# Mutating a nanobody against a PAZ domain-containing protein

A helical tyrosine, with a phenylalanine one turn away, marks the site that a 118-residue nanobody approaches on its target, a PAZ domain-containing protein from Caenorhabditis. All structures and binding effects here are computed, not measured.

Target sequence: MSRFRIPRSPFWLSPCKDDEIDFFLKDAITHNGHHLENLSPSITEKYTSFLNQPKILHVWDTITYETVPLPIIIHDYIATYTRMLHNRRSVAEVYLEDYGYALTFPFSPVIADVLGRYHPIEVCAVRIQNPSVNSDID

Starting nanobody: QVQLQESGGGLVQAGGSLRLSCTTSGFIFGNLVISWFRQAPGEEREFVGRIVGINGRTRYADSVKGRFTISRDNAKNTFYLQMNSLKTEDTAVYYCAATDIFTNDDYWGQGTQVTVSS

Here is the predicted structure of the unmutated complex.
């Protein structure tokens, strides 16, 4: 049975404030009834659009603890088959070999950042500004 | 259709307890942030607390910390506000509100009256 988890914040990121929410992107995707290894282009476009909204404060990789700077694109490139920029290894191989992390969803898409890096969608966390907290409700 | 319905309000003596319910329908439960607000006559609406549907994390206004607890029951599509150690200043109409984290759409219930007598 799926569990909702709160992602660990990187050391360079301040603790989550009262009006902020941290969550794994994969949990939002699966909660909406989508399977990470069977995302259509229209669904990846939906989440790409979401990740670039102004309420998105931070996106980070929970394995490497790198910032994923905006603008973000969720590609239909699959982590097992997609090679890292300037690297002969696939995204899946890099995470296993360099970080000891075996992907749960090796046939899921990657997220590309503006620096040309690829992050498996399953490792990405998001911090959003909570739109319903006191100063935003009238 | 999307609906929110509060229930459980009423009259209670100071020091007593009351549990409010917010039943949701037509929502994807994990996409919601559920907030409780209250408004006394002639006053601005005041944040009471919230729960994040996707991870269950809660936050409370300082005025209610330690006395009020928000919880959820996914099977019943219901969120709860448990109010303990009630004070006369807790008298207000209590509203639940839902915000969808993807669309930013806000939805409000009609409110339920809580009256705390001395």
């Amino acid at each position: 049975m799926s569990r909702f988890r709160i992602p660990r914040s990187p050391f360079w990121l301040s603790p989550c404030k009262d009006d902020e929410i941290d969550f794994f992107l994969k949990d939002a995707i699966t909660h909406n009834g989508h399977h990470l290894e069977n995302l259509s282009p229209s669904i990846t476009e939906k989440y790409t659009s979401f990740l670039n909204q102004p309420k998105i404060l931070h996106v980070w990789d929970t394995i490497t603890y790198e910032t994923v700077p905006l603008p973000i694109i969720i590609h239909d490139y699959i982590a097992t088959y997609t090679r890292m920029l300037h690297n002969r290894r696939s995204v899946a191989e890099v995470y296993l070999e360099d970080y000891g992390y075996a992907l749960t969803f090796p046939f899921s898409p990657v997220i590309a950042d503006v620096l040309g890096r690829y992050h498996p969608i399953e490792v990405c966390a998001v911090r959003i500004q909570n739109p319903s907290v006191n100063s935003d409700i009238d | 259709q999307v609906q929110l319905q509060e229930s459980g309000g009423g009259l209670v003596q100071a020091g007593g307890s009351l549990r409010l319910s917010c039943t949701t329908s037509g929502f994807i439960f994990g996409n919601l942030v559920i907030s409780w607000f209250r408004q006394a006559p002639g006053e601005e609406r005041e944040f009471v607390g919230r729960i994040v549907g996707i991870n269950g994390r809660t936050r409370y206004a300082d005025s209610v910390k330690g006395r009020f607890t928000i919880s959820r029951d996914n099977a019943k599509n219901t969120f709860y506000l448990q109010m303990n150690s009630l004070k006369t200043e807790d008298t207000a109409v209590y509203y639940c509100a839902a915000t969808d984290i993807f669309t930013n759409d806000d939805y409000w219930g009609q409110g339920t009256q809580v009256t705390v007598s001395s």

Numbering is sequential along each chain and follows no antibody scheme. Each trial mutates the best binder so far, the incumbent, and is compared with it.

## 1. N104L and D106Q

Bearing N104L and D106Q, the binder is predicted to bind less strongly. In CDR3, N104 hydrogen-bonds to target K55, which a leucine side chain cannot do, while D106 has no stable contact. The variant cannot be placed reliably, so blaming the lost bond is an inference.

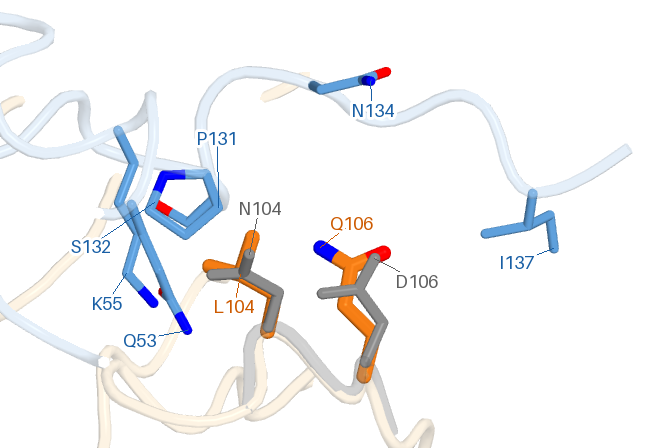
N104L and D106Q near target K55, P131 and S132, with old side chains gray, new ones orange and target residues blue. Here and below, any dashes link polar atoms that lie close in one sampled model; the discussion ignores those that don't recur across predictions.

## 2. R50L, I54Y and I101W

When R50L, I54Y and I101W are applied, predicted binding weakens. In CDR2, R50 hydrogen-bonds to the backbone of target D18 and E20, and I54 rests against target F23, D27 and A28. CDR3's I101 meets target F23 and I128. Lost bonds and crowding are plausible causes, but no dependable pose confirms either.

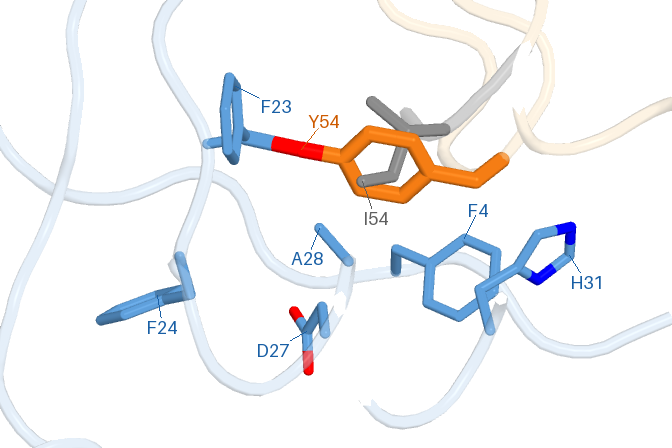
I54Y beside target F23, D27 and A28.

## 3. D100E and D106Q

With D100E and D106Q, the binder is expected to bind about as before. CDR3 position 100 still lacks a steady partner. Q106 gains a hydrogen bond to the backbone of target S132, and framework F37 and R45 reach target S135. These contacts bring no clear benefit, and the incumbent stays.

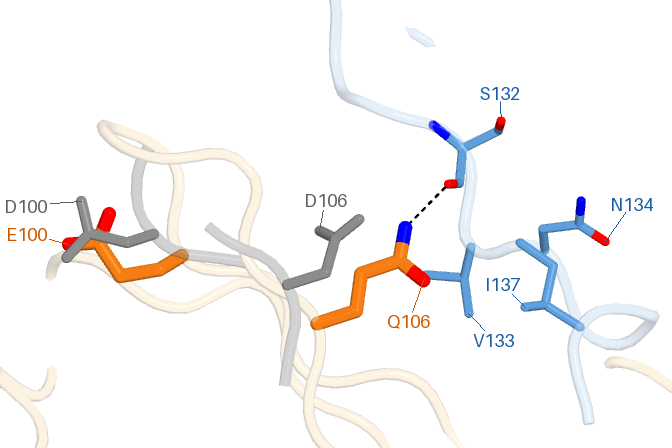
D100E and D106Q with target S132, V133 and N134.

## 4. N55R and F102V

According to the model, N55R with F102V likely diminishes binding sharply. CDR2's N55 touches target F4 and I6 and hydrogen-bonds to the backbone of target D22, while CDR3's F102 lies against target Y47 and F50. Arginine may be too long and valine too short, though the new pose is uncertain.

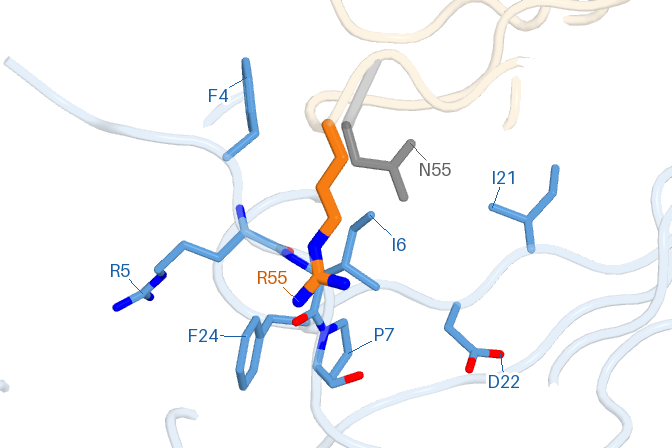
N55R, overlaid on the earlier design's pose, near target F4, I6 and D22.

## 5. T99K and D100L

What T99K and D100L produce is weaker predicted binding. In CDR3, T99 sits against target P131, and D100 makes no lasting contact. A long, charged lysine may suit the proline ring poorly, but the variant has no trustworthy pose and the two effects cannot be separated.

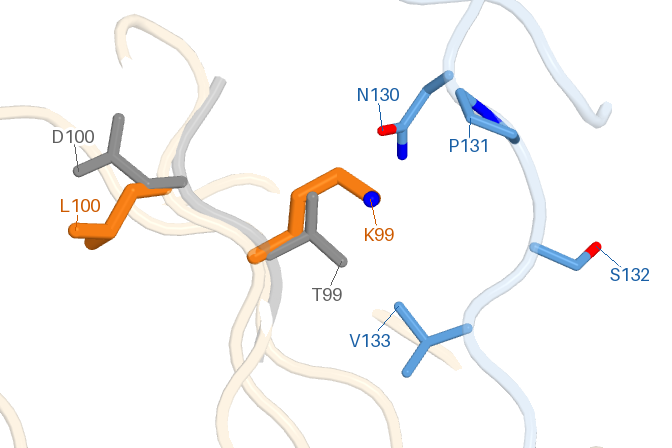
T99K and D100L with target N130, P131 and S132.

## 6. F29Y and V52I

Carrying F29Y and V52I, the binder is impaired in predicted binding relative to the incumbent. CDR1's F29 has no regular partner, whereas CDR2's V52 touches target I21. That nonpolar contact may lack room for an extra carbon, although the variant's placement is unresolved.

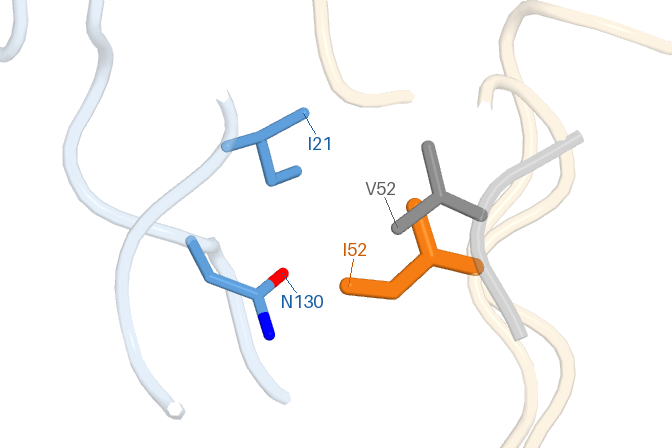
V52I beside target I21 and N130.

## 7. I28N, F29D and I54N

Bearing I28N, F29D and I54N, the binder is modelled as binding less strongly. CDR1's I28 only grazes target H31 and N32, so I54, against target F23, D27 and A28, has the most packing to lose. All three replacements are polar, which may sacrifice hydrophobic contact, but no reliable pose emerges.

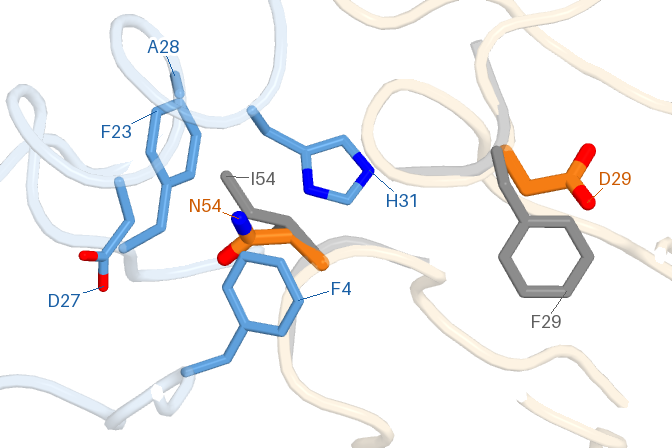
I54N and F29D, overlaid on the earlier design's pose, with target F23, D27 and A28.

## 8. F29S, G30V and V52M

When F29S, G30V and V52M are applied, binding is expected to weaken. The binder's G30 skims target H31, and valine could restrict that loop. Methionine again enlarges the side chain facing target I21. With the new geometry uncertain, both explanations are tentative.

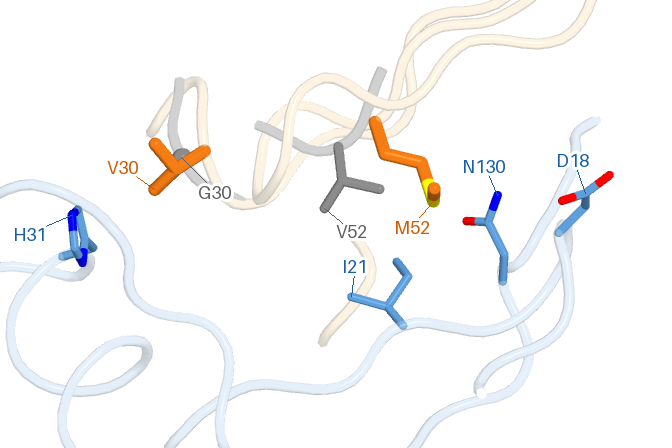
V52M and G30V with target I21 and H31.

## 9. R57S, R59D and N104Y

With R57S, R59D and N104Y, the binder is predicted to bind about as readily as before. In CDR2, S57 gives up arginine's packing against target I6 and C16, merely brushing the former. D59 replaces a salt bridge to target D18 with a like charge. Y104 trades a hydrogen bond to target K55 for packing against target K55 and P131 and a bond to the backbone of target Q129. Gains may offset losses, and none of these mutations is kept.

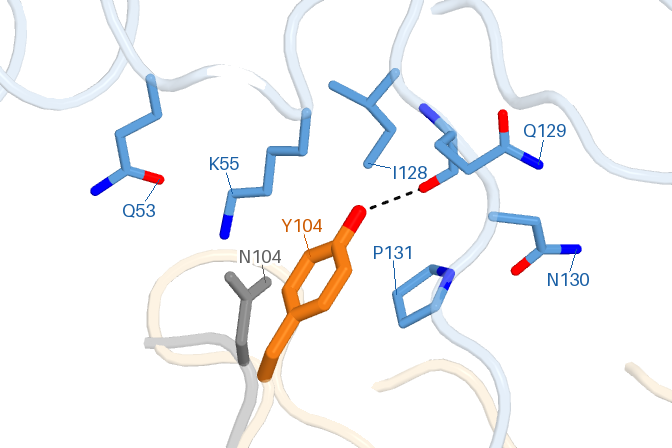
N104Y among target K55, Q129 and P131.

## 10. I54M and F102L

According to the model, I54M with F102L likely diminishes binding. Both original residues lean on target helices, I54 at target D27 and A28, and F102 at target Y47 and F50. The replacements remain hydrophobic, suggesting that shape matters, but their contacts cannot be assigned.

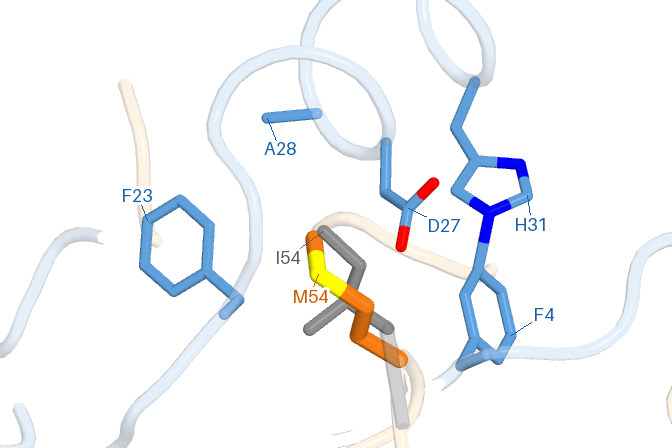
I54M near target F23, D27 and A28.

## 11. V52T and F102L

V52T and F102L produce weaker computed binding. Threonine brings a hydroxyl to the position facing nonpolar target I21, and leucine removes the ring facing target Y47 and F50. The pose is doubtful and either could be responsible. The starting design remains the incumbent.

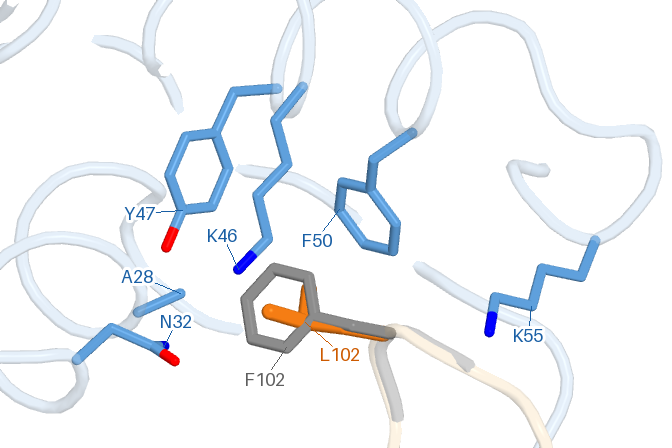
F102L beside target Y47 and F50.

## 12. T99V, F102L and N104L

Carrying T99V, F102L and N104L, the binder is greatly improved in predicted binding and becomes the incumbent. V99 stays against target P131. L102 retains target Y47 and F50 and adds a backbone hydrogen bond to target Q53. L104 lies against target K55 and I128, bonding to the lysine through its own backbone.

The pose shifts, bringing binder V33, S35 and F37 to target I21, N130 and S132, respectively. Some contacts lapse, including I101's backbone bond to target K55. A more aliphatic CDR3 may seat better here. Both leucines also appear in poorer variants, so the combination seems important, and T99V is never tested alone.

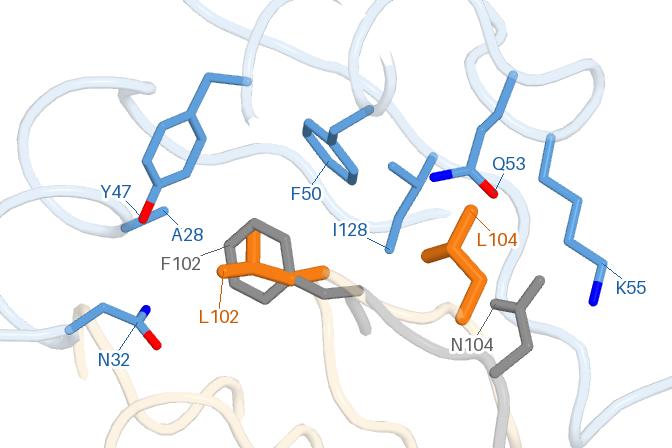
F102L and N104L with target Y47, F50, Q53, K55 and I128.

## 13. R57D and D106Q

Bearing R57D and D106Q, the binder is predicted to bind more strongly, and both mutations are carried forward. Position 57 still touches target I6, and position 106 keeps the incumbent's hydrogen bond to target S135. Binder N55 regains target I6, while backbone bonds to target H31 and Q53 disappear, as does I101's contact with target I128. These contacts do not explain the gain.

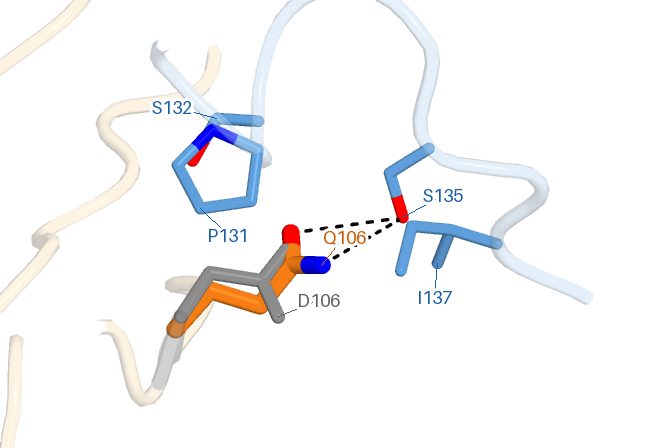
D106Q near target S132, S135 and I137.

## 14. I28L, S35D and D57A

When I28L, S35D and D57A are applied, modelled binding weakens greatly. Yet contacts change little: L28 settles against target N32, D35 keeps the hydrogen bond to target N130, and A57 still meets target I6. Binder R50 moves its bond from the backbone of target E20 to that of D18. Partly burying a charge at CDR1 position 35 is one possible cost.

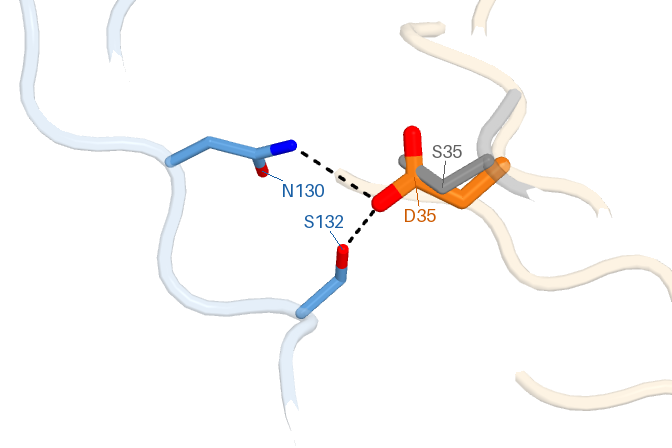
S35D beside target N130 and S132.

## 15. I101F and L102D

With I101F and L102D, the binder is expected to bind far less readily. F101 extends from target F23 to target A28, Y47 and F50. D102 leaves the last two for a salt bridge with target K46. Despite these new contacts, charge beside an aromatic patch, or the extra bulk next to it, may be costly.

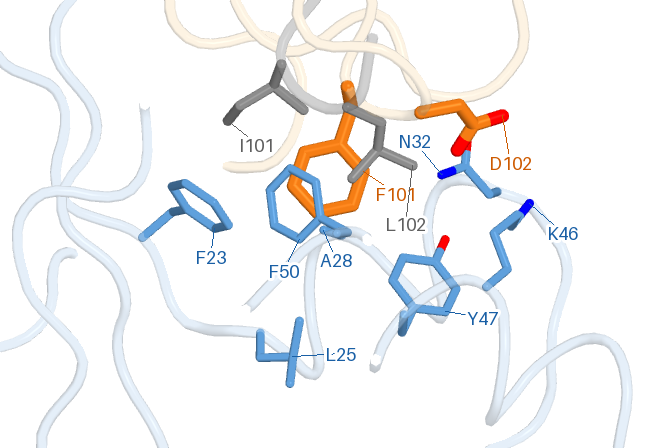
I101F and L102D among target F23, K46, Y47 and F50.

## 16. V99Y and L102Y

According to the model, V99Y with L102Y likely diminishes binding severely. Y99 keeps target P131 and adds target I128. Y102 holds target Y47 but exchanges target F50 for N32 and K46, and binder L104 loses its packing against target K55. The larger rings may disturb the fit of CDR3.

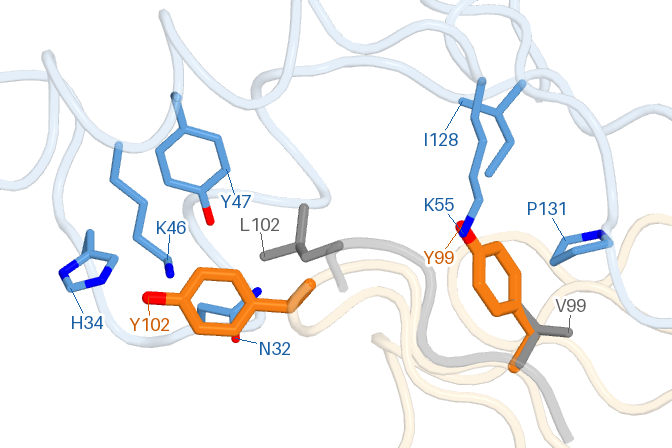
V99Y and L102Y with target N32, K46, Y47, I128 and P131.

## The best design and what the predictions favor

The best design comes from trial 13. It carries R57D, T99V, F102L, N104L and D106Q, has a confidently modelled interface, and is predicted to bind far better than the start.

Final nanobody: QVQLQESGGGLVQAGGSLRLSCTTSGFIFGNLVISWFRQAPGEEREFVGRIVGINGDTRYADSVKGRFTISRDNAKNTFYLQMNSLKTEDTAVYYCAAVDILTLDQYWGQGTQVTVSS

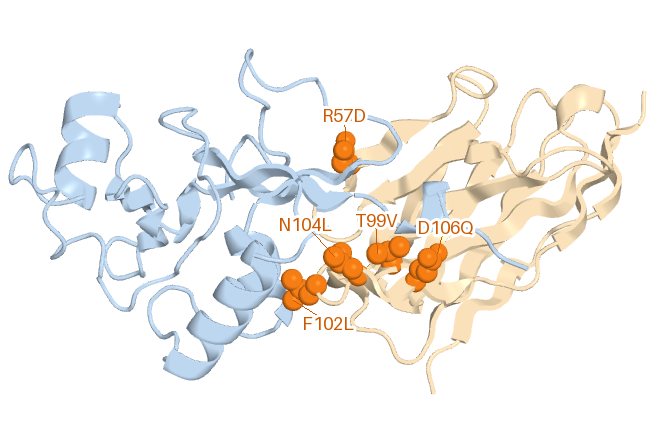
The final complex, with the target pale blue, the binder pale orange and side chains that differ from the start as orange spheres.

In CDR3, the predictions favor aliphatic side chains as a set: V99 on target P131, I101 on target F23, L102 on target Y47 and F50, and L104 on target K55, whose long hydrocarbon stem can support nonpolar packing. In CDR2, they favor keeping compact, branched V52 against target I21 and I54 against the target helix bearing D27, A28 and H31.

Hydrogen bonds surround this packing. Neutral N31, S35 and Q106 pair with target N32, N130 and S135, while R50, N55 and R59 bond to the target backbone at E20, D22 and C16. Binder D57 rests on target I6, and framework F37, F47 and W108 cover the target around S132 and V133.

The predictions disfavor variants with charge at binder positions 35, 99 or 102, larger rings at 54, 99 or 101, tyrosine or valine at 102, or the replacements tried at 52 and 54. Each warning comes from combined mutations, so substitutions are best judged alongside their neighbors, with close fit valued above additional contacts.